# Editing a minibinder against an Nmd3 N-terminal domain-containing protein

The target is an Nmd3 N-terminal domain-containing protein from Planctomycetota.

Target sequence: MKKASRFNKHTRGQLSNENDPYLPPKGKGLPSVSLCKDCTAVYQNKKWFLDPKLYEKKKAMKTVNWVTCPACKKIKENVPGGIVKLKGDFLKEHKQEIMNLIRHEDERSKTYNPLKRIMKIQEKNNEIEIHTTTGTLAQRIGSILFKAYDGEVEYKKHENMKFIRVEWRR

Starting binder: QEEEEEEEREREKRRELRMLFMEFIETELELEEEYERRIFAAARQGGSEEELEELEEEYKKKLKKNLKKFRRKLKRKIRRIRRQ

A model of the two together, with the target as the first chain:
Amino acid sequence: MKKASRFNKHTRGQLSNENDPYLPPKGKGLPSVSLCKDCTAVYQNKKWFLDPKLYEKKKAMKTVNWVTCPACKKIKENVPGGIVKLKGDFLKEHKQEIMNLIRHEDERSKTYNPLKRIMKIQEKNNEIEIHTTTGTLAQRIGSILFKAYDGEVEYKKHENMKFIRVEWRR
Amino acid sequence: QEEEEEEEREREKRRELRMLFMEFIETELELEEEYERRIFAAARQGGSEEELEELEEEYKKKLKKNLKKFRRKLKRKIRRIRRQ
Repeated sequence: MKKASRFNKHTRGQLSNENDPYLPPKGKGLPSVSLCKDCTAVYQNKKWFLDPKLYEKKKAMKTVNWVTCPACKKIKENVPGGIVKLKGDFLKEHKQEIMNLIRHEDERSKTYNPLKRIMKIQEKNNEIEIHTTTGTLAQRIGSILFKAYDGEVEYKKHENMKFIRVEWRR
Repeated sequence: QEEEEEEEREREKRRELRMLFMEFIETELELEEEYERRIFAAARQGGSEEELEELEEEYKKKLKKNLKKFRRKLKRKIRRIRRQ
């Protein structure tokens, strides 16, 4: 059974600009400091973070470099890094509880990495499909659902699409 | 009855491998979150590029260790399954 090593490659790839065309090439960065035009993300020392107070402070300085952050670009272009599908009878009976847990994780993830966001949530035929800007957020959603409710979780990498598909069923 | 027992044994083997992989994924996610917490804190306080690079290097080392650990556990599990 070799599935585990393929998923290892997916996880490792998320840390490298090589696998995400929306991030700057290795060794290159935006001018310090840059602000996102579309959200409150701040770029400093080659990293993005959320700090609304710092954002407003820097915005007033008039010499700020304005850009669209990688997450906002993905959202505008509708290009997800991950897709999570939720299925099953347990889902139908516990939908509100499950969605609250997922929304809470989305808020938690943003506090540490503003580039991780849920892009959209679609419901169809008692199934839920969630699009995320990063594959690791999709993996984390699968992980928290498995830890909270058990069930079955599956991870798949799409090589030609450079994104991760997660399915959780219960 | 023998067929039923073999099917259950096979399901149990699949469950064990799945749980091993989930442990690996969970550790990777924990390492990423810890790294992101530290990067966020350092960048927000105006930490130097050297400080941020050191954090990233430490994170990469931890990822390599976790991958090596997972590969060893996987080899042992596969060998045990083959003996059965």

All structures and changes in binding described here are computed predictions, not measurements.

## Glu26→His

The binder's Glu26 forms a hydrogen bond with target Ser143 and a salt bridge with Lys147. With histidine there, predicted affinity rises, and the variant becomes the current lead. The pose shifts, and His26 packs against and hydrogen-bonds to target Tyr155. A polar ring probably suits this aromatic neighbor.

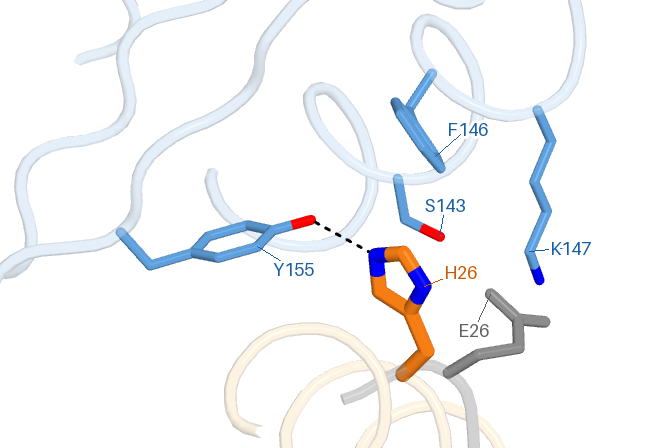
Glu26→His near target Ser143, Phe146, Lys147 and Tyr155, with the old side chain gray, the new one orange and target residues blue. These views use one predicted model apiece and draw its polar contacts as dashes; the description keeps to bonds found in a majority of the models.

## Phe24→Asn

Binder Phe24 rests on target Leu15. Predicted affinity falls with this edit. Asn24 finds no lasting partner, likely because a small amide cannot replace the ring's hydrophobic surface.

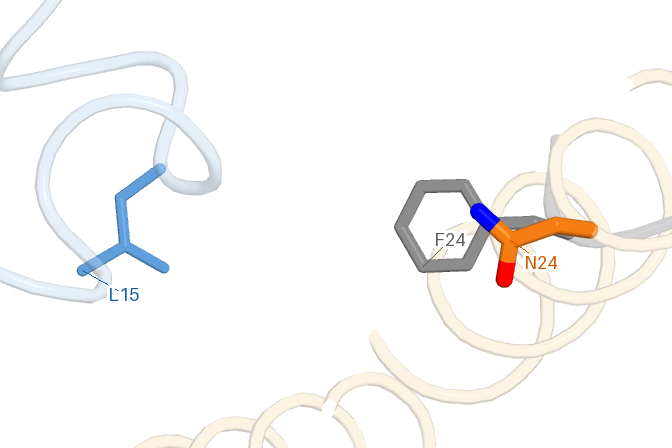
Phe24→Asn beside target Leu15.

## Leu29→Phe

Binder Leu29 packs against target Gln139 and Arg140, with a backbone hydrogen bond to the latter. Predicted affinity falls sharply. Phe29 reaches Ser143 as well, but binder Glu32 loses its hydrogen bond to target Thr136, suggesting that the ring crowds the site.

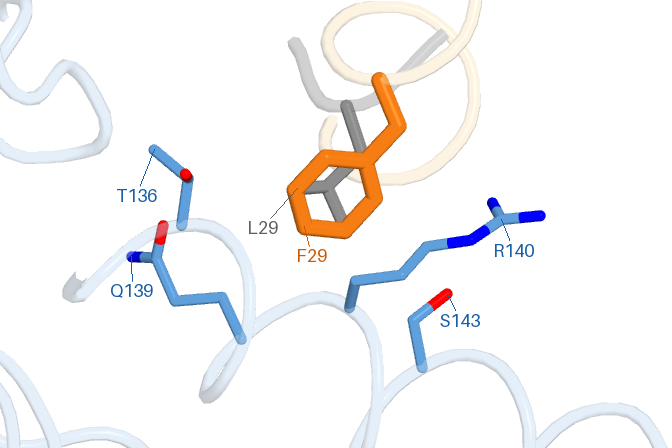
Leu29→Phe among target Thr136, Gln139, Arg140 and Ser143.

## Leu29→Phe + Glu33→Phe + Ile39→Val

Besides Leu29, this variant changes binder Glu33, salt-bridged to target Arg108 and Arg140, and Ile39, which touches target Lys47 and Phe49. The result is a steep fall in predicted affinity. In a shifted pose, Phe33 trades the salt bridges for packing on Arg108 and Tyr112, while Val39 misses Phe49. Leu29→Phe is very costly alone, so the other edits' effects are unclear.

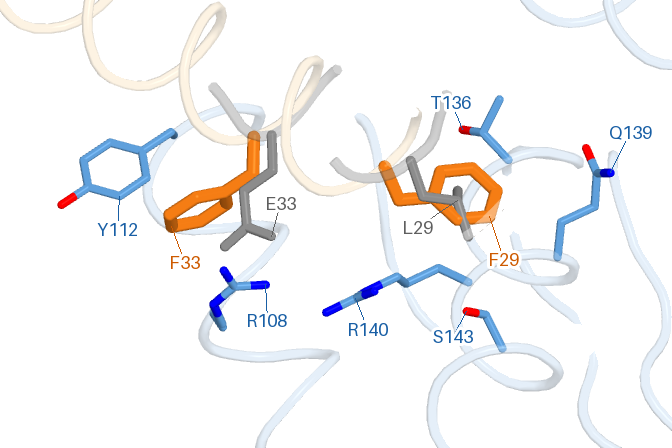
Leu29→Phe + Glu33→Phe near target Arg108, Tyr112, Gln139 and Arg140.

## Leu29→Glu

Here a charged side chain replaces the leucine lying against target Gln139 and Arg140. Predicted affinity falls a long way, and no reliable pose emerges. Despite the nearby arginine, the site seems to need a nonpolar group of leucine's size.

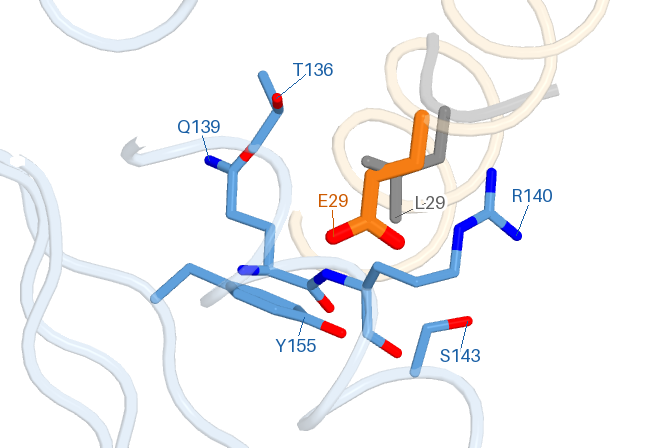
Leu29→Glu laid onto the lead's pose, near target Gln139 and Arg140.

## Ile78→Val

Ile78, in the binder's second helix, has no consistent contact with the target. Shortening it makes predicted affinity fall. The pose shifts and Val78 has no stable partner either, so its own contacts don't explain the loss.

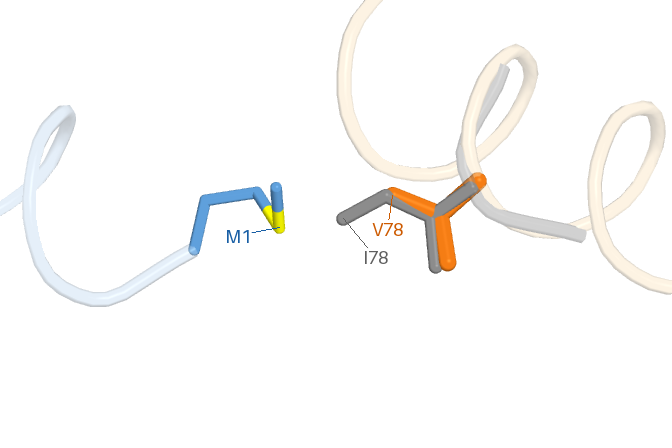
Ile78→Val near target Met1, with the old binder laid onto the new pose.

## Glu49→Asn

Binder Glu49 packs against target Lys46 and forms a salt bridge with it. Predicted affinity falls heavily, leaving no trustworthy pose. The charge pair may anchor this end of the binder, a job a neutral amide would do poorly.

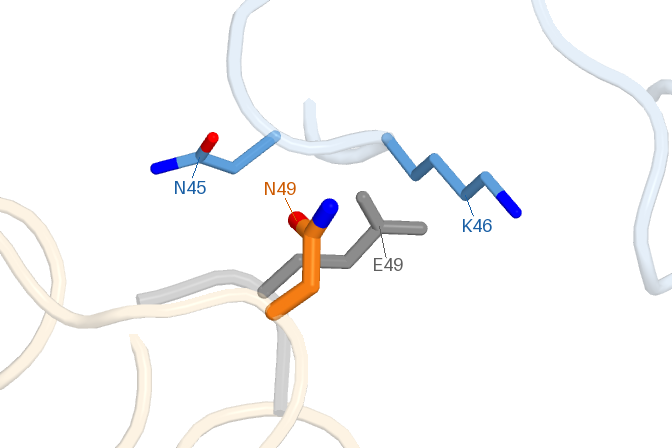
Glu49→Asn laid onto the lead's pose, beside target Asn45 and Lys46.

## Ala43→Gln

Binder Ala43 touches target Phe49. Predicted affinity rises, and the current lead now carries His26 and Gln43. Glutamine keeps the Phe49 contact and adds hydrogen bonds to target Gln44 and Asn45. Its length probably brings it to polar partners that alanine cannot reach.

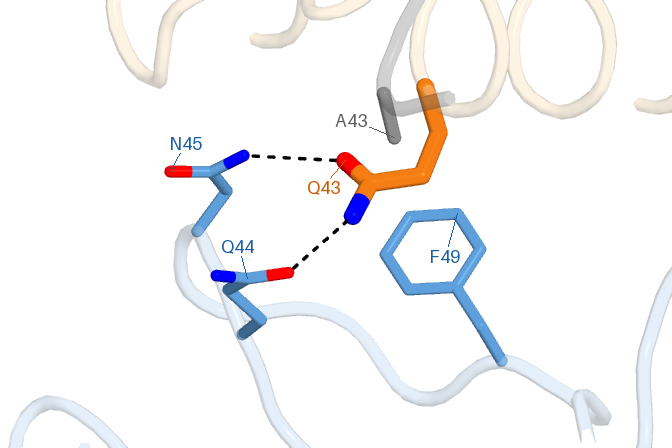
Ala43→Gln with target Gln44, Asn45 and Phe49.

## Ile25→Leu + Arg37→Phe + Leu52→Tyr

Binder Ile25 packs on target Gln139 and Tyr155, Arg37 hydrogen-bonds to Tyr112 near the like-charged Arg108, and Leu52 touches Asn45 and Lys47. Together, the edits bring a large fall in predicted affinity. Tyr52 gains Phe49, but Leu25 loses Gln139, and neither Phe37 nor His26 hydrogen-bonds to its target tyrosine. Those losses may outweigh the new packing, though no edit can be singled out.

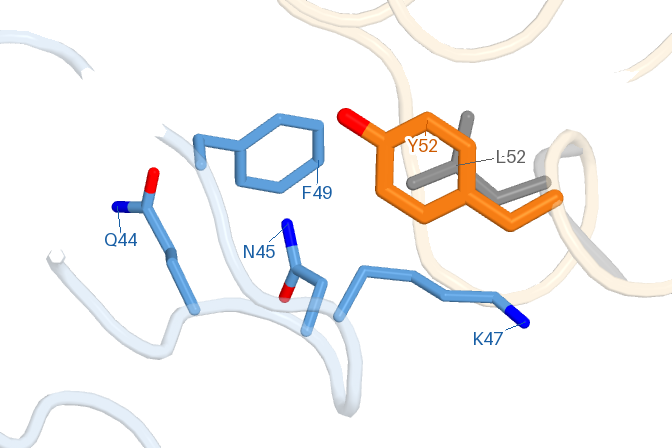
Leu52→Tyr among target Gln44, Asn45, Lys47 and Phe49.

## Phe70→Tyr

Binder Phe70 leans on target Phe7. Predicted affinity holds steady, so the lead keeps its phenylalanine. Tyr70 touches target Thr11 instead, apparently an even exchange.

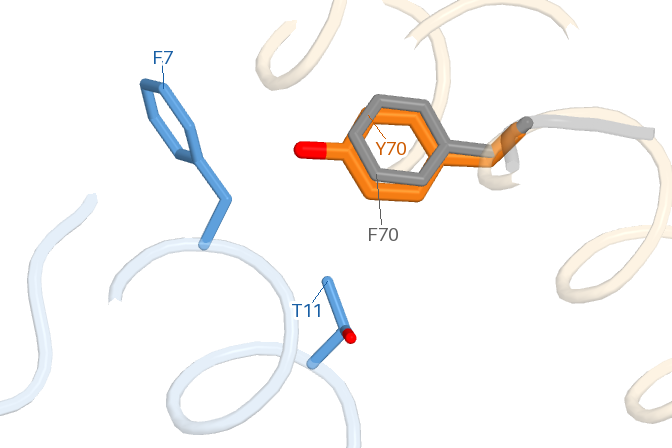
Phe70→Tyr near target Phe7 and Thr11.

## Phe21→Val + Ile25→Ser + Phe40→Val

Binder Phe21 contacts target Phe7 and Tyr155, Ile25 contacts Gln139 and Tyr155, and Phe40 contacts Thr111 and Tyr112. Shrinking all three leaves predicted affinity about level, and the lead stands. Each keeps only its tyrosine contact. New links from binder Glu28 to target Gln139 and Lys157 may compensate.

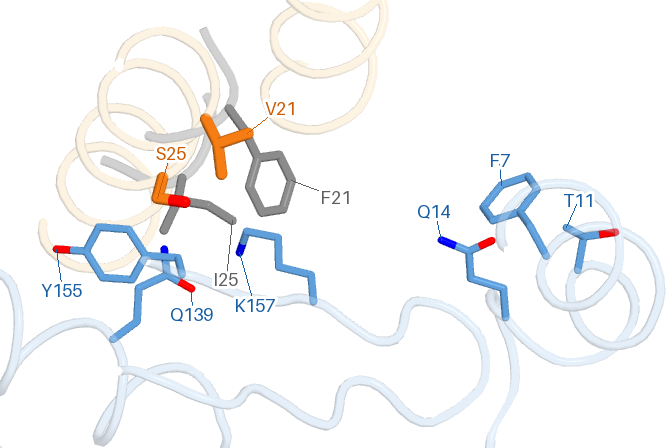
Phe21→Val + Ile25→Ser near target Phe7, Gln139, Tyr155 and Lys157.

## Phe40→Ser

This time only Phe40, the binder's ring against target Thr111 and Tyr112, changes. Predicted affinity falls. Ser40 retains just Tyr112. Since valine was tolerated in combination, the site may need some hydrophobic bulk rather than a ring specifically.

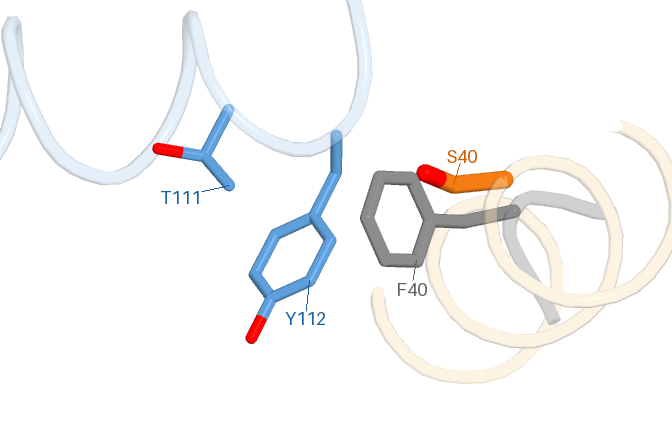
Phe40→Ser beside target Thr111 and Tyr112.

## His26→Lys + Phe40→His + Leu52→Val

In the current lead, His26 engages target Phe146 and Tyr155, Phe40 covers Thr111 and Tyr112, and Leu52 meets Asn45 and Lys47. Predicted affinity falls steeply, with no dependable pose. Losing the His26 ring is a plausible cause, but the edits cannot be separated.

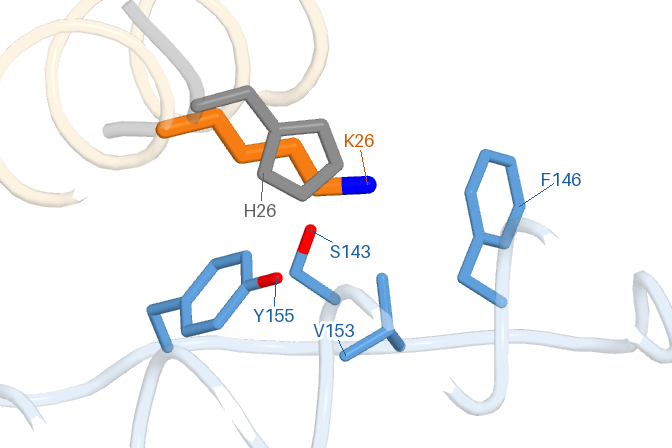
His26→Lys laid onto the lead's pose, near target Ser143, Phe146 and Tyr155.

## Phe21→His

Binder Phe21 touches target Phe7 and Tyr155. Predicted affinity is essentially unchanged, and the edit is not kept. His21 holds only Tyr155, suggesting that the Phe7 contact is dispensable.

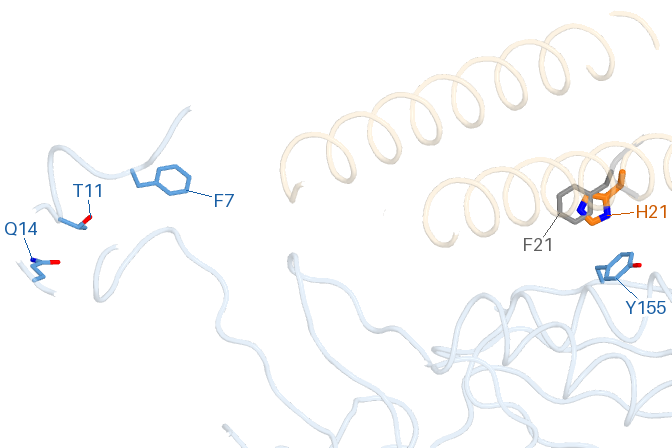
Phe21→His near target Phe7 and Tyr155.

## Glu28→Ser

Binder Glu28 lies against target Leu15. Predicted affinity barely moves, leaving the lead as it is. Ser28 makes no persistent contact, so an acid against this leucine probably contributes little.

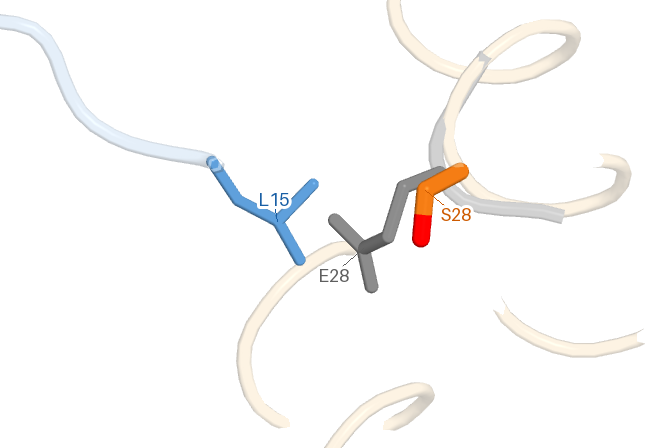
Glu28→Ser beside target Leu15.

## Phe24→Glu + Glu33→Arg + Arg71→Phe

Binder Phe24 now sits on target Thr11, Glu33 pairs with Arg108 and Arg140, and Arg71 hydrogen-bonds to Asn8. There is a large fall in predicted affinity. The binder adopts a different pose, with Glu24 and Phe71 unengaged and Arg33 beside target Lys124 and Glu129. Repulsion from the target arginines could drive the move, though the other edits also remove contacts.

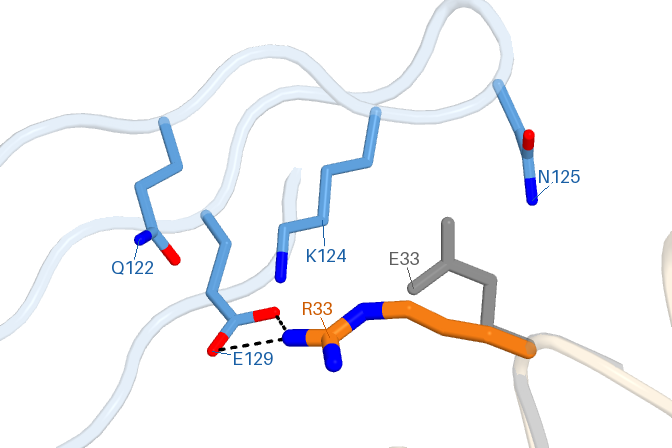
Glu33→Arg near target Lys124 and Glu129, with the old binder laid onto the new pose.

## Phe21→His + Met22→Asn + Phe40→Tyr

Binder Phe21 packs on target Phe7 and Tyr155, Met22 on Phe146, Val153 and Tyr155, and Phe40 on Thr111 and Tyr112. Predicted affinity rises, and all three edits join the current lead. His21 and Asn22 hydrogen-bond to the backbone of target His10 and Val153, respectively, while both still touch Tyr155. Tyr40 preserves the old packing. The backbone bonds may help, but His21 alone was neutral, and no single edit can take the credit.

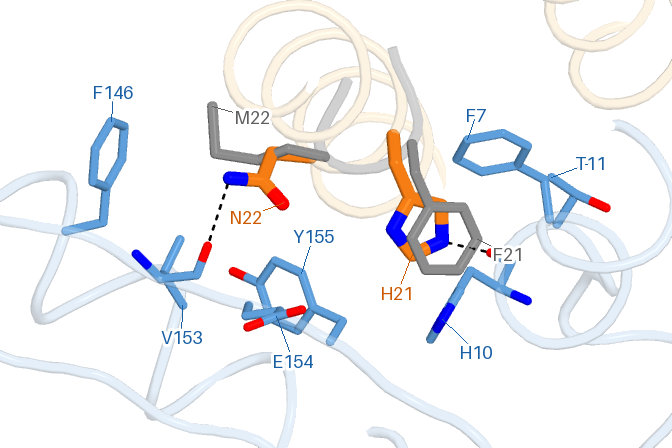
Phe21→His + Met22→Asn near target His10, Val153 and Tyr155.

## His21→Phe + Ser48→Ala + Lys64→Arg

Binder His21 bonds to the backbone of target His10 and touches Tyr155, Ser48 grazes Asn45, and Lys64 has no regular partner. Predicted affinity stays about the same, so the lead is retained. The pose shifts and Phe21 regains Phe7, while Ala48 and Arg64 remain peripheral. Either ring seems acceptable at position 21.

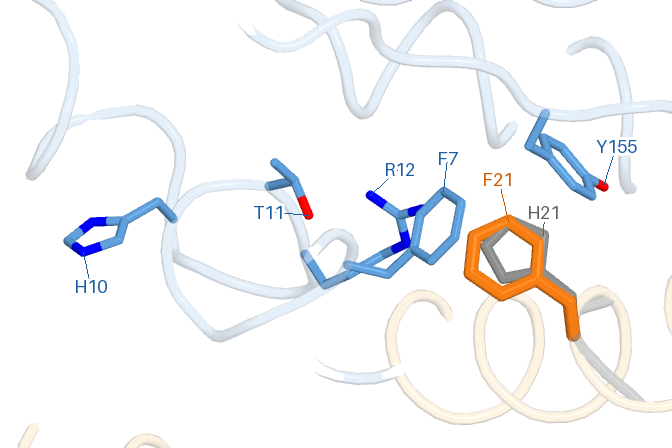
His21→Phe near target Phe7, His10 and Tyr155.

## The best design

The best design carries Phe21→His + Met22→Asn + Glu26→His + Phe40→Tyr + Ala43→Gln. Its predicted affinity is far above the starting binder's, and its interface is modelled with confidence.

Final binder: QEEEEEEEREREKRRELRMLHNEFIHTELELEEEYERRIYAAQRQGGSEEELEELEEEYKKKLKKNLKKFRRKLKRKIRRIRRQ

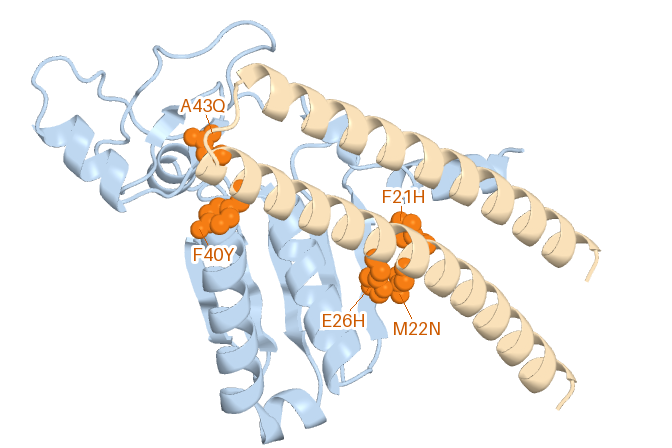
The final complex, with the target pale blue, the binder pale orange and the changed side chains as orange spheres.

## What this target wants

The predictions favor a first helix that combines packing with well-placed hydrogen bonds. Around target Tyr155, that means a polar ring at binder position 26, with Asn22 supported only in combination. Near target Gln44 and Asn45, it means the long amide of Gln43.

Nonpolar bulk is favored at binder position 24, leucine at 29 against target Gln139 and Arg140, and a ring or other hydrophobic group at 40 against Tyr112. Acids suit the target's basic residues: binder Glu49 opposite Lys46 and, on less direct evidence, Glu33 opposite Arg108 and Arg140.

Binder positions 21, 28 and 70 tolerate the substitutions tried. The predictions argue against phenylalanine or glutamate at 29, small polar residues at 24 or 40, removing the charge at 49, and shortening Ile78.